# Fitting a minibinder to a VOC family protein

A helix tryptophan, set among leucine, isoleucine and phenylalanine side chains, was the landmark of this site on the target, a VOC family protein from Microbacteriaceae. The binder was a 67-residue design with four strands.

Target sequence: MVSRIDAINITARDHESLGAFWQQLLALQEDPDNPNNPGDPVTVFLTEPVAVNFVFQPADEGKEFTPRIHFDLNPVGSTRDEEVERLKGLGATVVADRRRENGSGYVTMSDVDGNEFCVQRSPEEVAAAGH

Starting binder: SYLVLASQETEEYEEYDDNGDYYYEREETFYLRSNEGFELIIYLYDEYIRYPNGDYEEYDSISLELR

Here is the predicted structure of the unmutated complex.
Amino acid sequence: MVSRIDAINITARDHESLGAFWQQLLALQEDPDNPNNPGDPVTVFLTEPVAVNFVFQPADEGKEFTPRIHFDLNPVGSTRDEEVERLKGLGATVVADRRRENGSGYVTMSDVDGNEFCVQRSPEEVAAAGH
Amino acid sequence: SYLVLASQETEEYEEYDDNGDYYYEREETFYLRSNEGFELIIYLYDEYIRYPNGDYEEYDSISLELR
Repeated sequence: MVSRIDAINITARDHESLGAFWQQLLALQEDPDNPNNPGDPVTVFLTEPVAVNFVFQPADEGKEFTPRIHFDLNPVGSTRDEEVERLKGLGATVVADRRRENGSGYVTMSDVDGNEFCVQRSPEEVAAAGH
Repeated sequence: SYLVLASQETEEYEEYDDNGDYYYEREETFYLRSNEGFELIIYLYDEYIRYPNGDYEEYDSISLELR
């Protein structure tokens, strides 16, 4: 069982220019009902050939910036909480637990090499909550 | 369809030369694949040189390839 990639977060010094470049080159879509505002992260997406979101994030101010990627994941065939426990068994650690009492939220984890990622609700959990 | 992370590669290089200049280079490649044969490749590259007086020069690039 694996997690699918829901979003790819790409951090860049000039996230708006980078986002615009790749949006045009890859013909990425923008949500007309939630447009990207100046200064905010740039969210664009594909639906074909694969469904995926791209979020171009502003960089933290600092001398030694390195472009970074982190993935936002939806478990496939399991719940968020089940996947978090599975990944801990594989050596991942919890960096920040952002789960809410109503079942929403996510968990930021780090793999064995120190790369961070977020475990979100499964598609089934999101659908069940959408009433 | 959707993507999963199929593999990831990281290469780093660092060096101090005889003048005390520090050189650093890092390349990361992420291979994301669907079960229908589509692939998204993400390349991250950065390098910089730090001089003994604290000055530095840097270059970063991010590239996406859908195939």

Every structure and binding outcome below was computed, not measured. Substitutions always refer to the binder, and each candidate was built on the working design, meaning the best one so far.

## 1. L32T/D60K

Introducing L32T/D60K lowered the predicted affinity. Binder L32 had rested against target I5, I8 and F71, while binder D60 formed a salt bridge with target R13. No reliable pose emerged, but a smaller, more polar side chain and a reversed charge were both plausible costs.

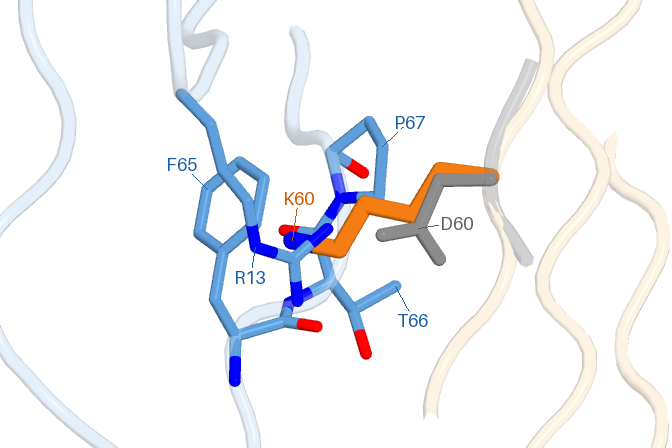
D60K overlaid on the earlier pose near target R13 and P67, with the old side chain gray, the new one orange and target residues blue. Here and below, any dashes link polar atoms that lie close in one sampled model; the text follows the consensus of the predictions, so the two can differ.

## 2. Y2D/L3Y/L64I

With Y2D/L3Y/L64I, the binder was predicted to fall far short of the working design. Binder Y2 had touched target R4, binder L3 target V50 and V52, and binder L64 target W22, L26 and F54. The candidate could not be placed confidently; reshaping either leucine may have spoiled a close hydrophobic fit.

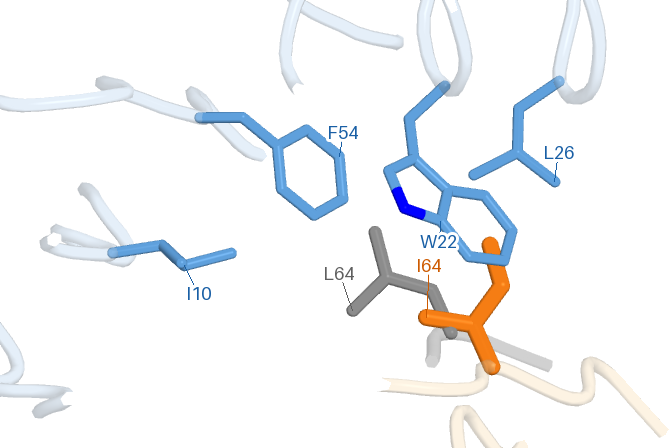
L64I overlaid on the earlier pose among target I10, W22, L26 and F54.

## 3. L3F/F38W/L44E

For this binder, L3F/F38W/L44E greatly hindered modelled binding. Binder L3 and F38 had shared target V50, and binder L44 had lain against target R68 and I69. Enlarging both neighbours of that valine might have crowded it, though no dependable pose showed this.

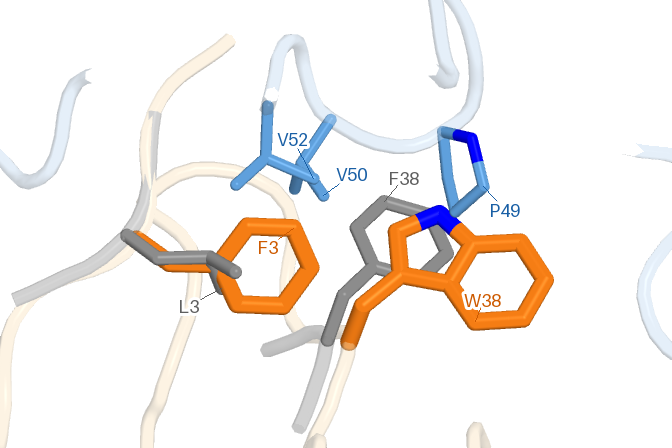
L3F and F38W overlaid on the earlier pose beside target P49, V50 and V52.

## 4. L3E/Y48L

Against the working design, L3E/Y48L diminished predicted binding. Binder Y48 had only grazed target E64, so the likelier problem was replacing L3 with a carboxylate beside the nonpolar target V50 and V52. The new contacts remained uncertain.

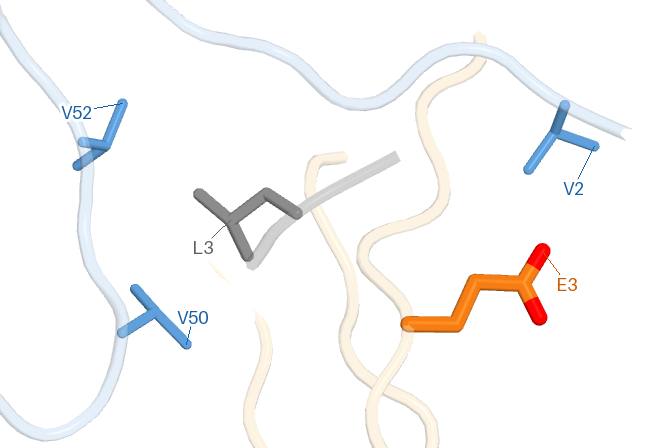
L3E overlaid on the earlier pose near target V2, V50 and V52.

## 5. Y2Q/V4P

Y2Q/V4P compromised the computed affinity and left no trustworthy pose. Binder Y2 had leaned on target R4, while binder V4 brushed target residues 2 to 5. Proline suits strands poorly and may have disturbed the adjacent backbone hydrogen bond between binder L3 and target I5.

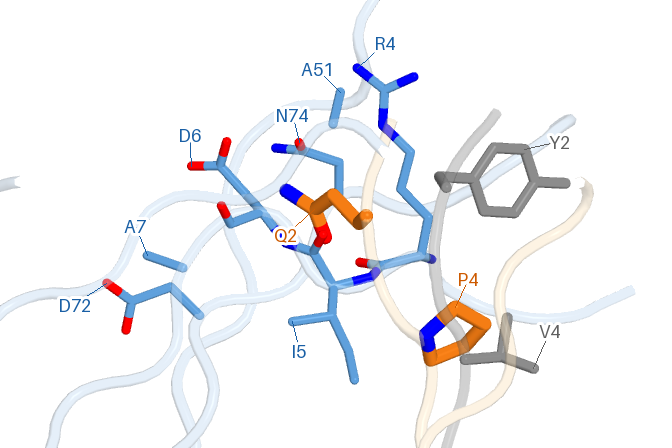
Y2Q and V4P overlaid on the earlier pose near target R4, I5 and D6.

## 6. L3I/L64F

The L3I/L64F candidate underperformed the working design in the prediction. Both leucines had met hydrophobic patches, around target V50 and W22 respectively. The replacements stayed nonpolar, suggesting that shape mattered too, but their placement was unresolved.

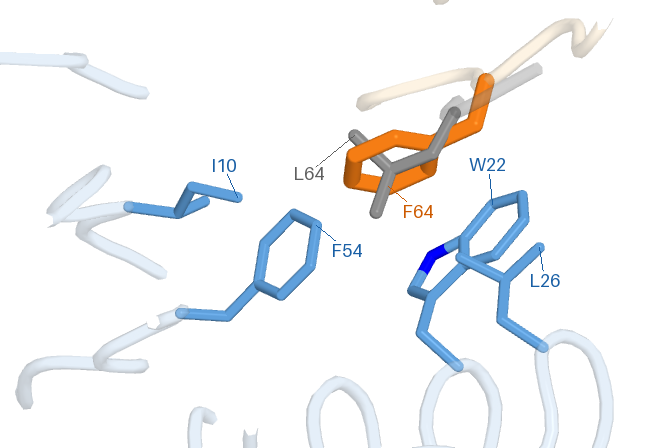
L64F overlaid on the earlier pose among target I10, W22, L26 and F54.

## 7. F38H/S61I

F38H/S61I helped predicted binding, and both substitutions were carried forward. On binder strand 3, H38 met target P49 and V50 just as phenylalanine had. Position 61, on strand 4, had no consistent target contact before or after. The contacts did not explain the gain, although isoleucine's preference for strands might have steadied the binder.

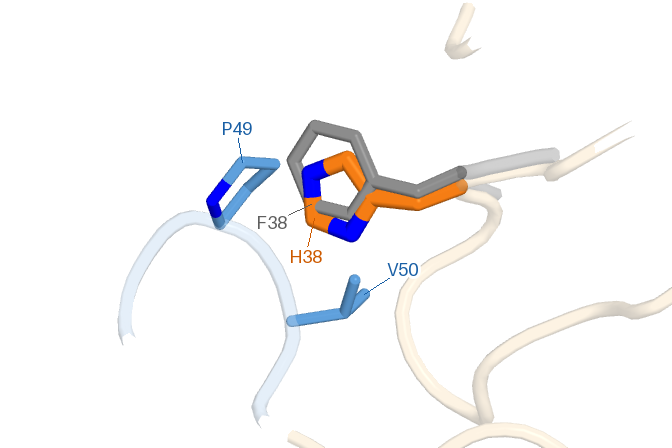
F38H beside target P49 and V50.

## 8. L44N/D46E

Compared with the new working design, L44N/D46E improved modelled binding and was kept. Binder N44 retained the leucine's contacts with target R68 and I69 and added a hydrogen bond to that arginine. Binder E46 still touched target R68, but without the salt bridge that D46 made in the working design.

Elsewhere, binder R26 reached target P67 and binder I42 reached target F71, while binder L32 left target I5. A neutral polar side chain at 44 may have suited this charged edge, though neither substitution was tested alone.

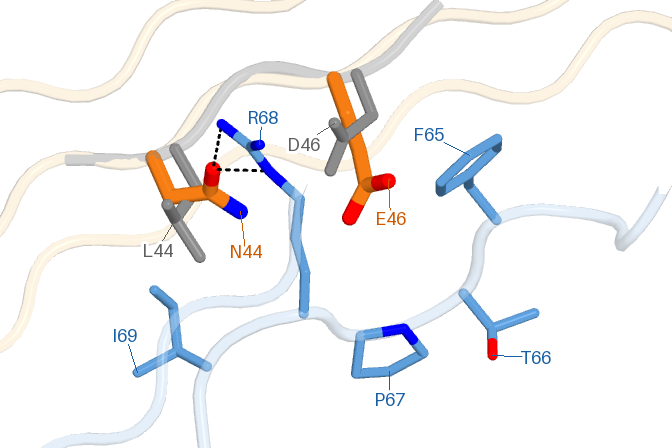
L44N and D46E against target residues F65 through I69.

## 9. L3A/E46K/I62L

Introducing L3A/E46K/I62L sharply reduced the expected affinity. Binder A3 kept the backbone hydrogen bond to target I5 but lost the leucine's packing against target I5, V50 and V52. Binder K46 met target F65 instead of R68, perhaps through charge repulsion, and binder N44 lost its hydrogen bond to that arginine. Binder L62 added contact with target W22, evidently too little to compensate.

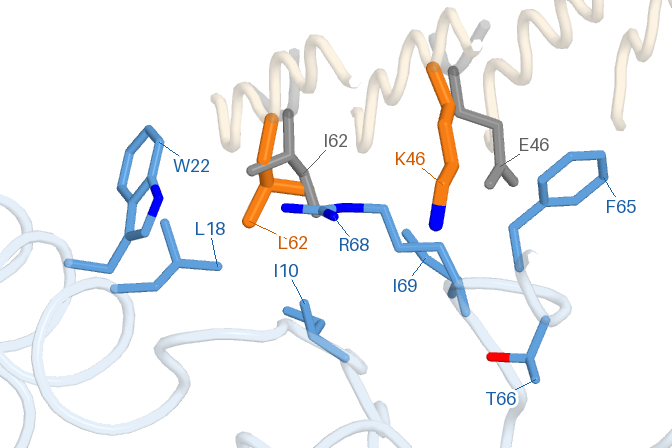
I62L and E46K with target I10, L18, W22, F65 and R68.

## 10. E58Y/L64W

With E58Y/L64W, predicted binding fell far below that of the working design. Binder E58 had been only marginally in contact with target R13, whereas binder L64 was nestled among target I10, W22, L26 and F54. Tryptophan was probably too bulky there, although no convincing pose confirmed it.

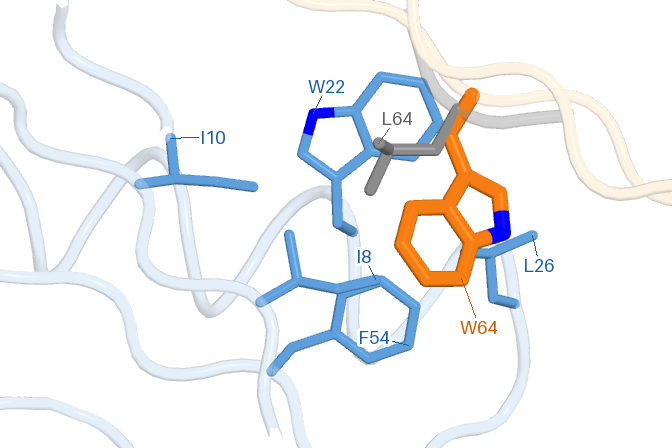
L64W overlaid on the earlier pose among target I8, I10, W22, L26 and F54.

## 11. Y2F/F30L

Y2F/F30L strongly hindered computed binding. Binder F2 still touched target R4, and binder L30 still touched target I69 and F71. Nearby packing shifted both ways: binder I42 lost target F71, for example, while binder L32 regained target I5. These changes did not readily explain so large a drop; the tyrosine hydroxyl or the ring at 30 may have mattered.

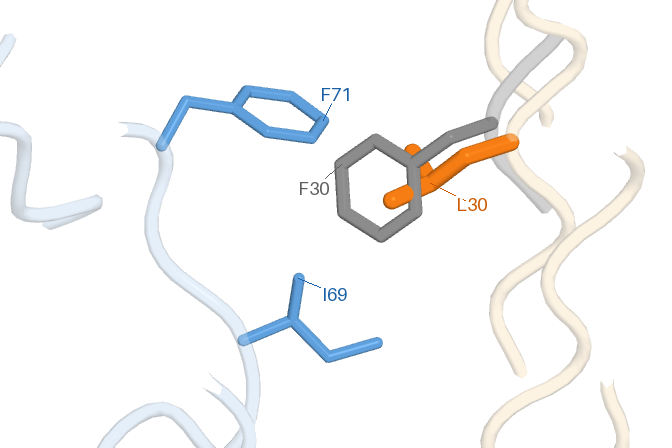
F30L beside target I69 and F71.

## 12. L3M/R26K

Relative to the working design, L3M/R26K weakened predicted binding. Binder M3 kept the backbone bond and the contacts with target V50 and V52, but no longer packed against target I5. Binder R26 had touched target P67 and hydrogen-bonded to target N115, and lysine did neither. Positive charge alone was apparently no substitute for arginine's reach and geometry.

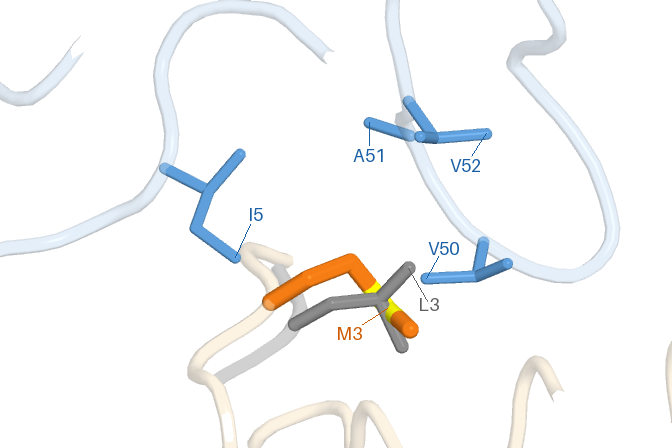
L3M near target I5, V50, A51 and V52.

## 13. E28D/L64N

E28D/L64N gave a much poorer modelled affinity and no settled pose. Binder E28 had merely skimmed target I69. The stronger suspect was trading L64 for a polar amide, which would be costly to bury against target W22, L26 and F54.

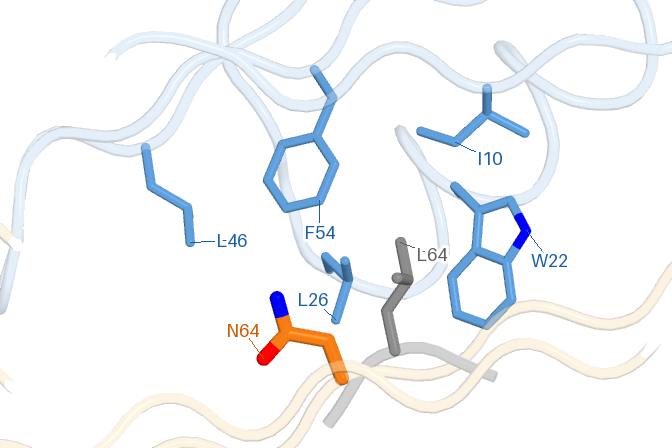
L64N among target I10, W22, L26, L46 and F54.

## 14. E36K/D60L/S63E

The E36K/D60L/S63E candidate was predicted to outperform the working design and replaced it. Binder D60 had by then paired with target R68; leucine gave up that salt bridge but lay against both target F65 and R68. Binder loop position 36 still had no stable target contact, and position 63 still only brushed target W22.

Binder Y24 also gained target T66, while binder I62 lost target L18. Nonpolar packing at 60 seemed the likeliest benefit, but its contribution was not isolated.

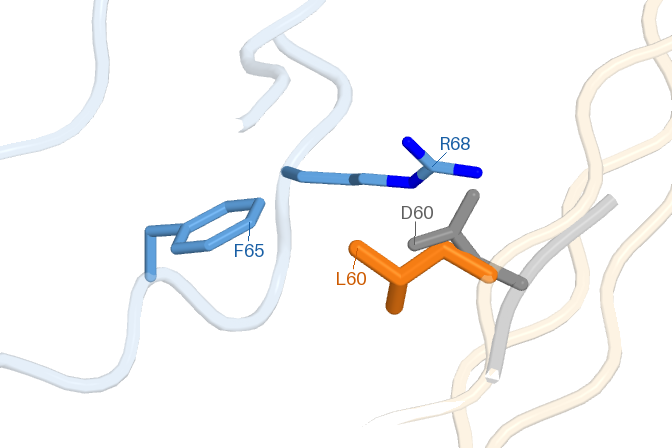
D60L beside target F65 and R68.

## 15. V4H/H38Q

For this binder, V4H/H38Q badly hurt predicted binding. Binder V4 had contacted target V2, and binder H38 had covered target P49 and V50. With the new pose uncertain, losing a strand-favoring valine and losing a flat ring were both possible causes.

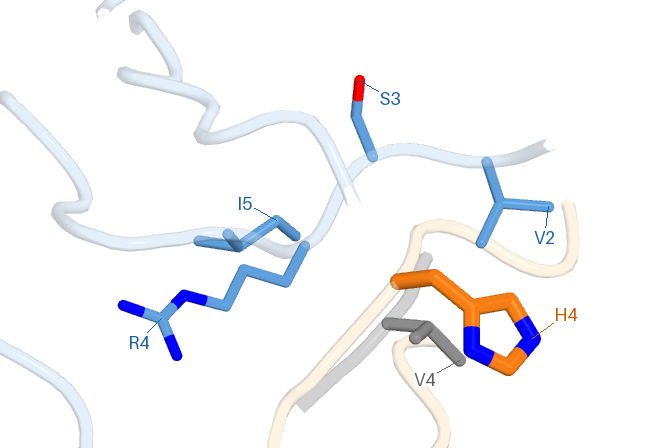
V4H alongside target V2, S3, R4 and I5.

## 16. E46D/L60D/L64F

Judged against the working design, E46D/L60D/L64F greatly diminished computed binding. Binder E46 had hydrogen-bonded to target T66 and the backbone of target R68; aspartate exchanged those bonds for a salt bridge to the arginine. Binder D60 lost target F65, while binder F64 touched the same residues as leucine. The salt bridge apparently could not offset the losses, and the larger ring may also have fitted less well.

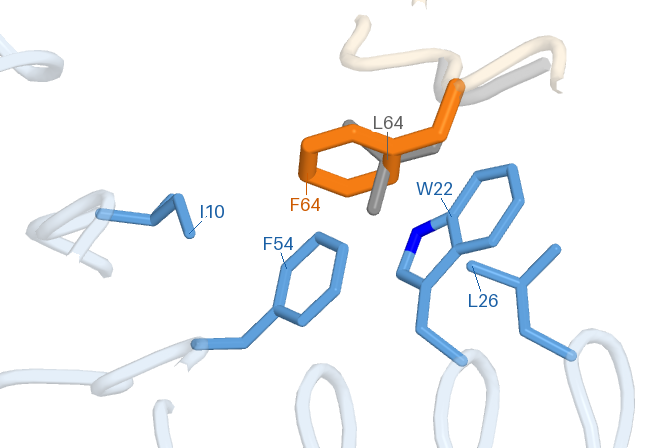
L64F among target I10, W22, L26 and F54.

## 17. S1Q/L5Y/E58D

Introducing S1Q/L5Y/E58D severely compromised the predicted affinity. Binder Q1 added packing against target P49 and V50, binder Y5 stayed on target F71, and binder D58 kept the salt bridge to target R13. Farther away, hydrogen bonds from binder N44 to target R68 and from binder E46 to target T66 disappeared. The binder may have shifted, since the local contacts offered little explanation.

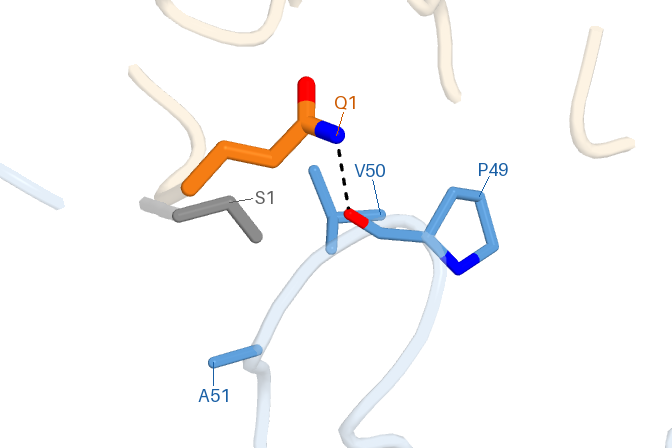
S1Q beside target P49, V50 and A51.

## 18. L3K/R50H

With L3K/R50H, the binder was expected to do far worse than the working design. Lysine put a charge where L3 had met target I5, V50 and V52, and the shorter, mostly neutral histidine probably could not maintain binder R50's salt bridge to target E64. No reliable pose was available to check either idea.

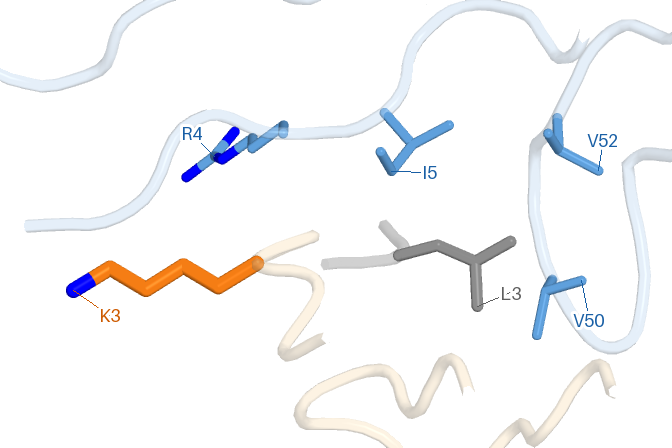
L3K overlaid on the earlier pose near target R4, I5, V50 and V52.

## The resulting design and what the target favored

Candidate 14 was the best overall, carrying E36K/F38H/L44N/D46E/D60L/S61I/S63E. It was predicted to bind far better than the start, with a confidently modelled interface.

Final binder: SYLVLASQETEEYEEYDDNGDYYYEREETFYLRSNKGHELIIYNYEEYIRYPNGDYEEYLIIELELR

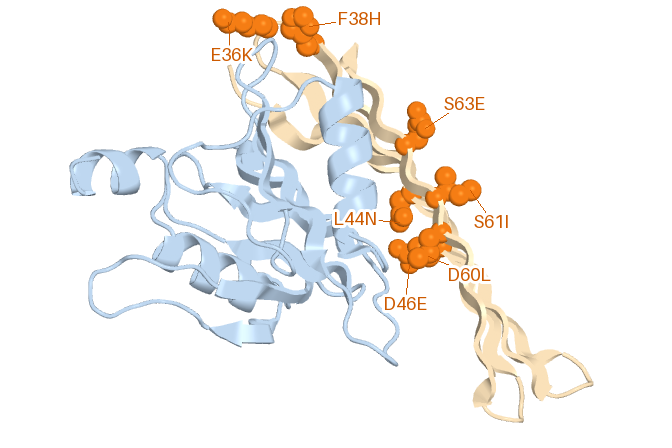
The final complex, with the target pale blue, the binder pale orange and side chains changed from the start as orange spheres.

The predictions favored leucine at binder position 3, against target I5, V50 and V52, and at position 64, against target I10, W22, L26 and F54. Every candidate that replaced either fared worse, though always alongside other substitutions. Binder L5, F30, L32, L40 and I42 covered the hydrophobic surface formed by target I8, F54, I69 and F71, and a compact ring at binder 38 suited target P49 and V50.

Along the target loop from E64 to R68, the predictions preferred mixed chemistry from the binder: hydrogen bonds from N44 and E46, nonpolar contact from L60, and arginines at 26 and 50. They argued against charge, polarity or a different shape at the leucine anchors, against proline in the first strand, and against assuming that a salt bridge to target R68 was worth more than good packing and hydrogen bonds.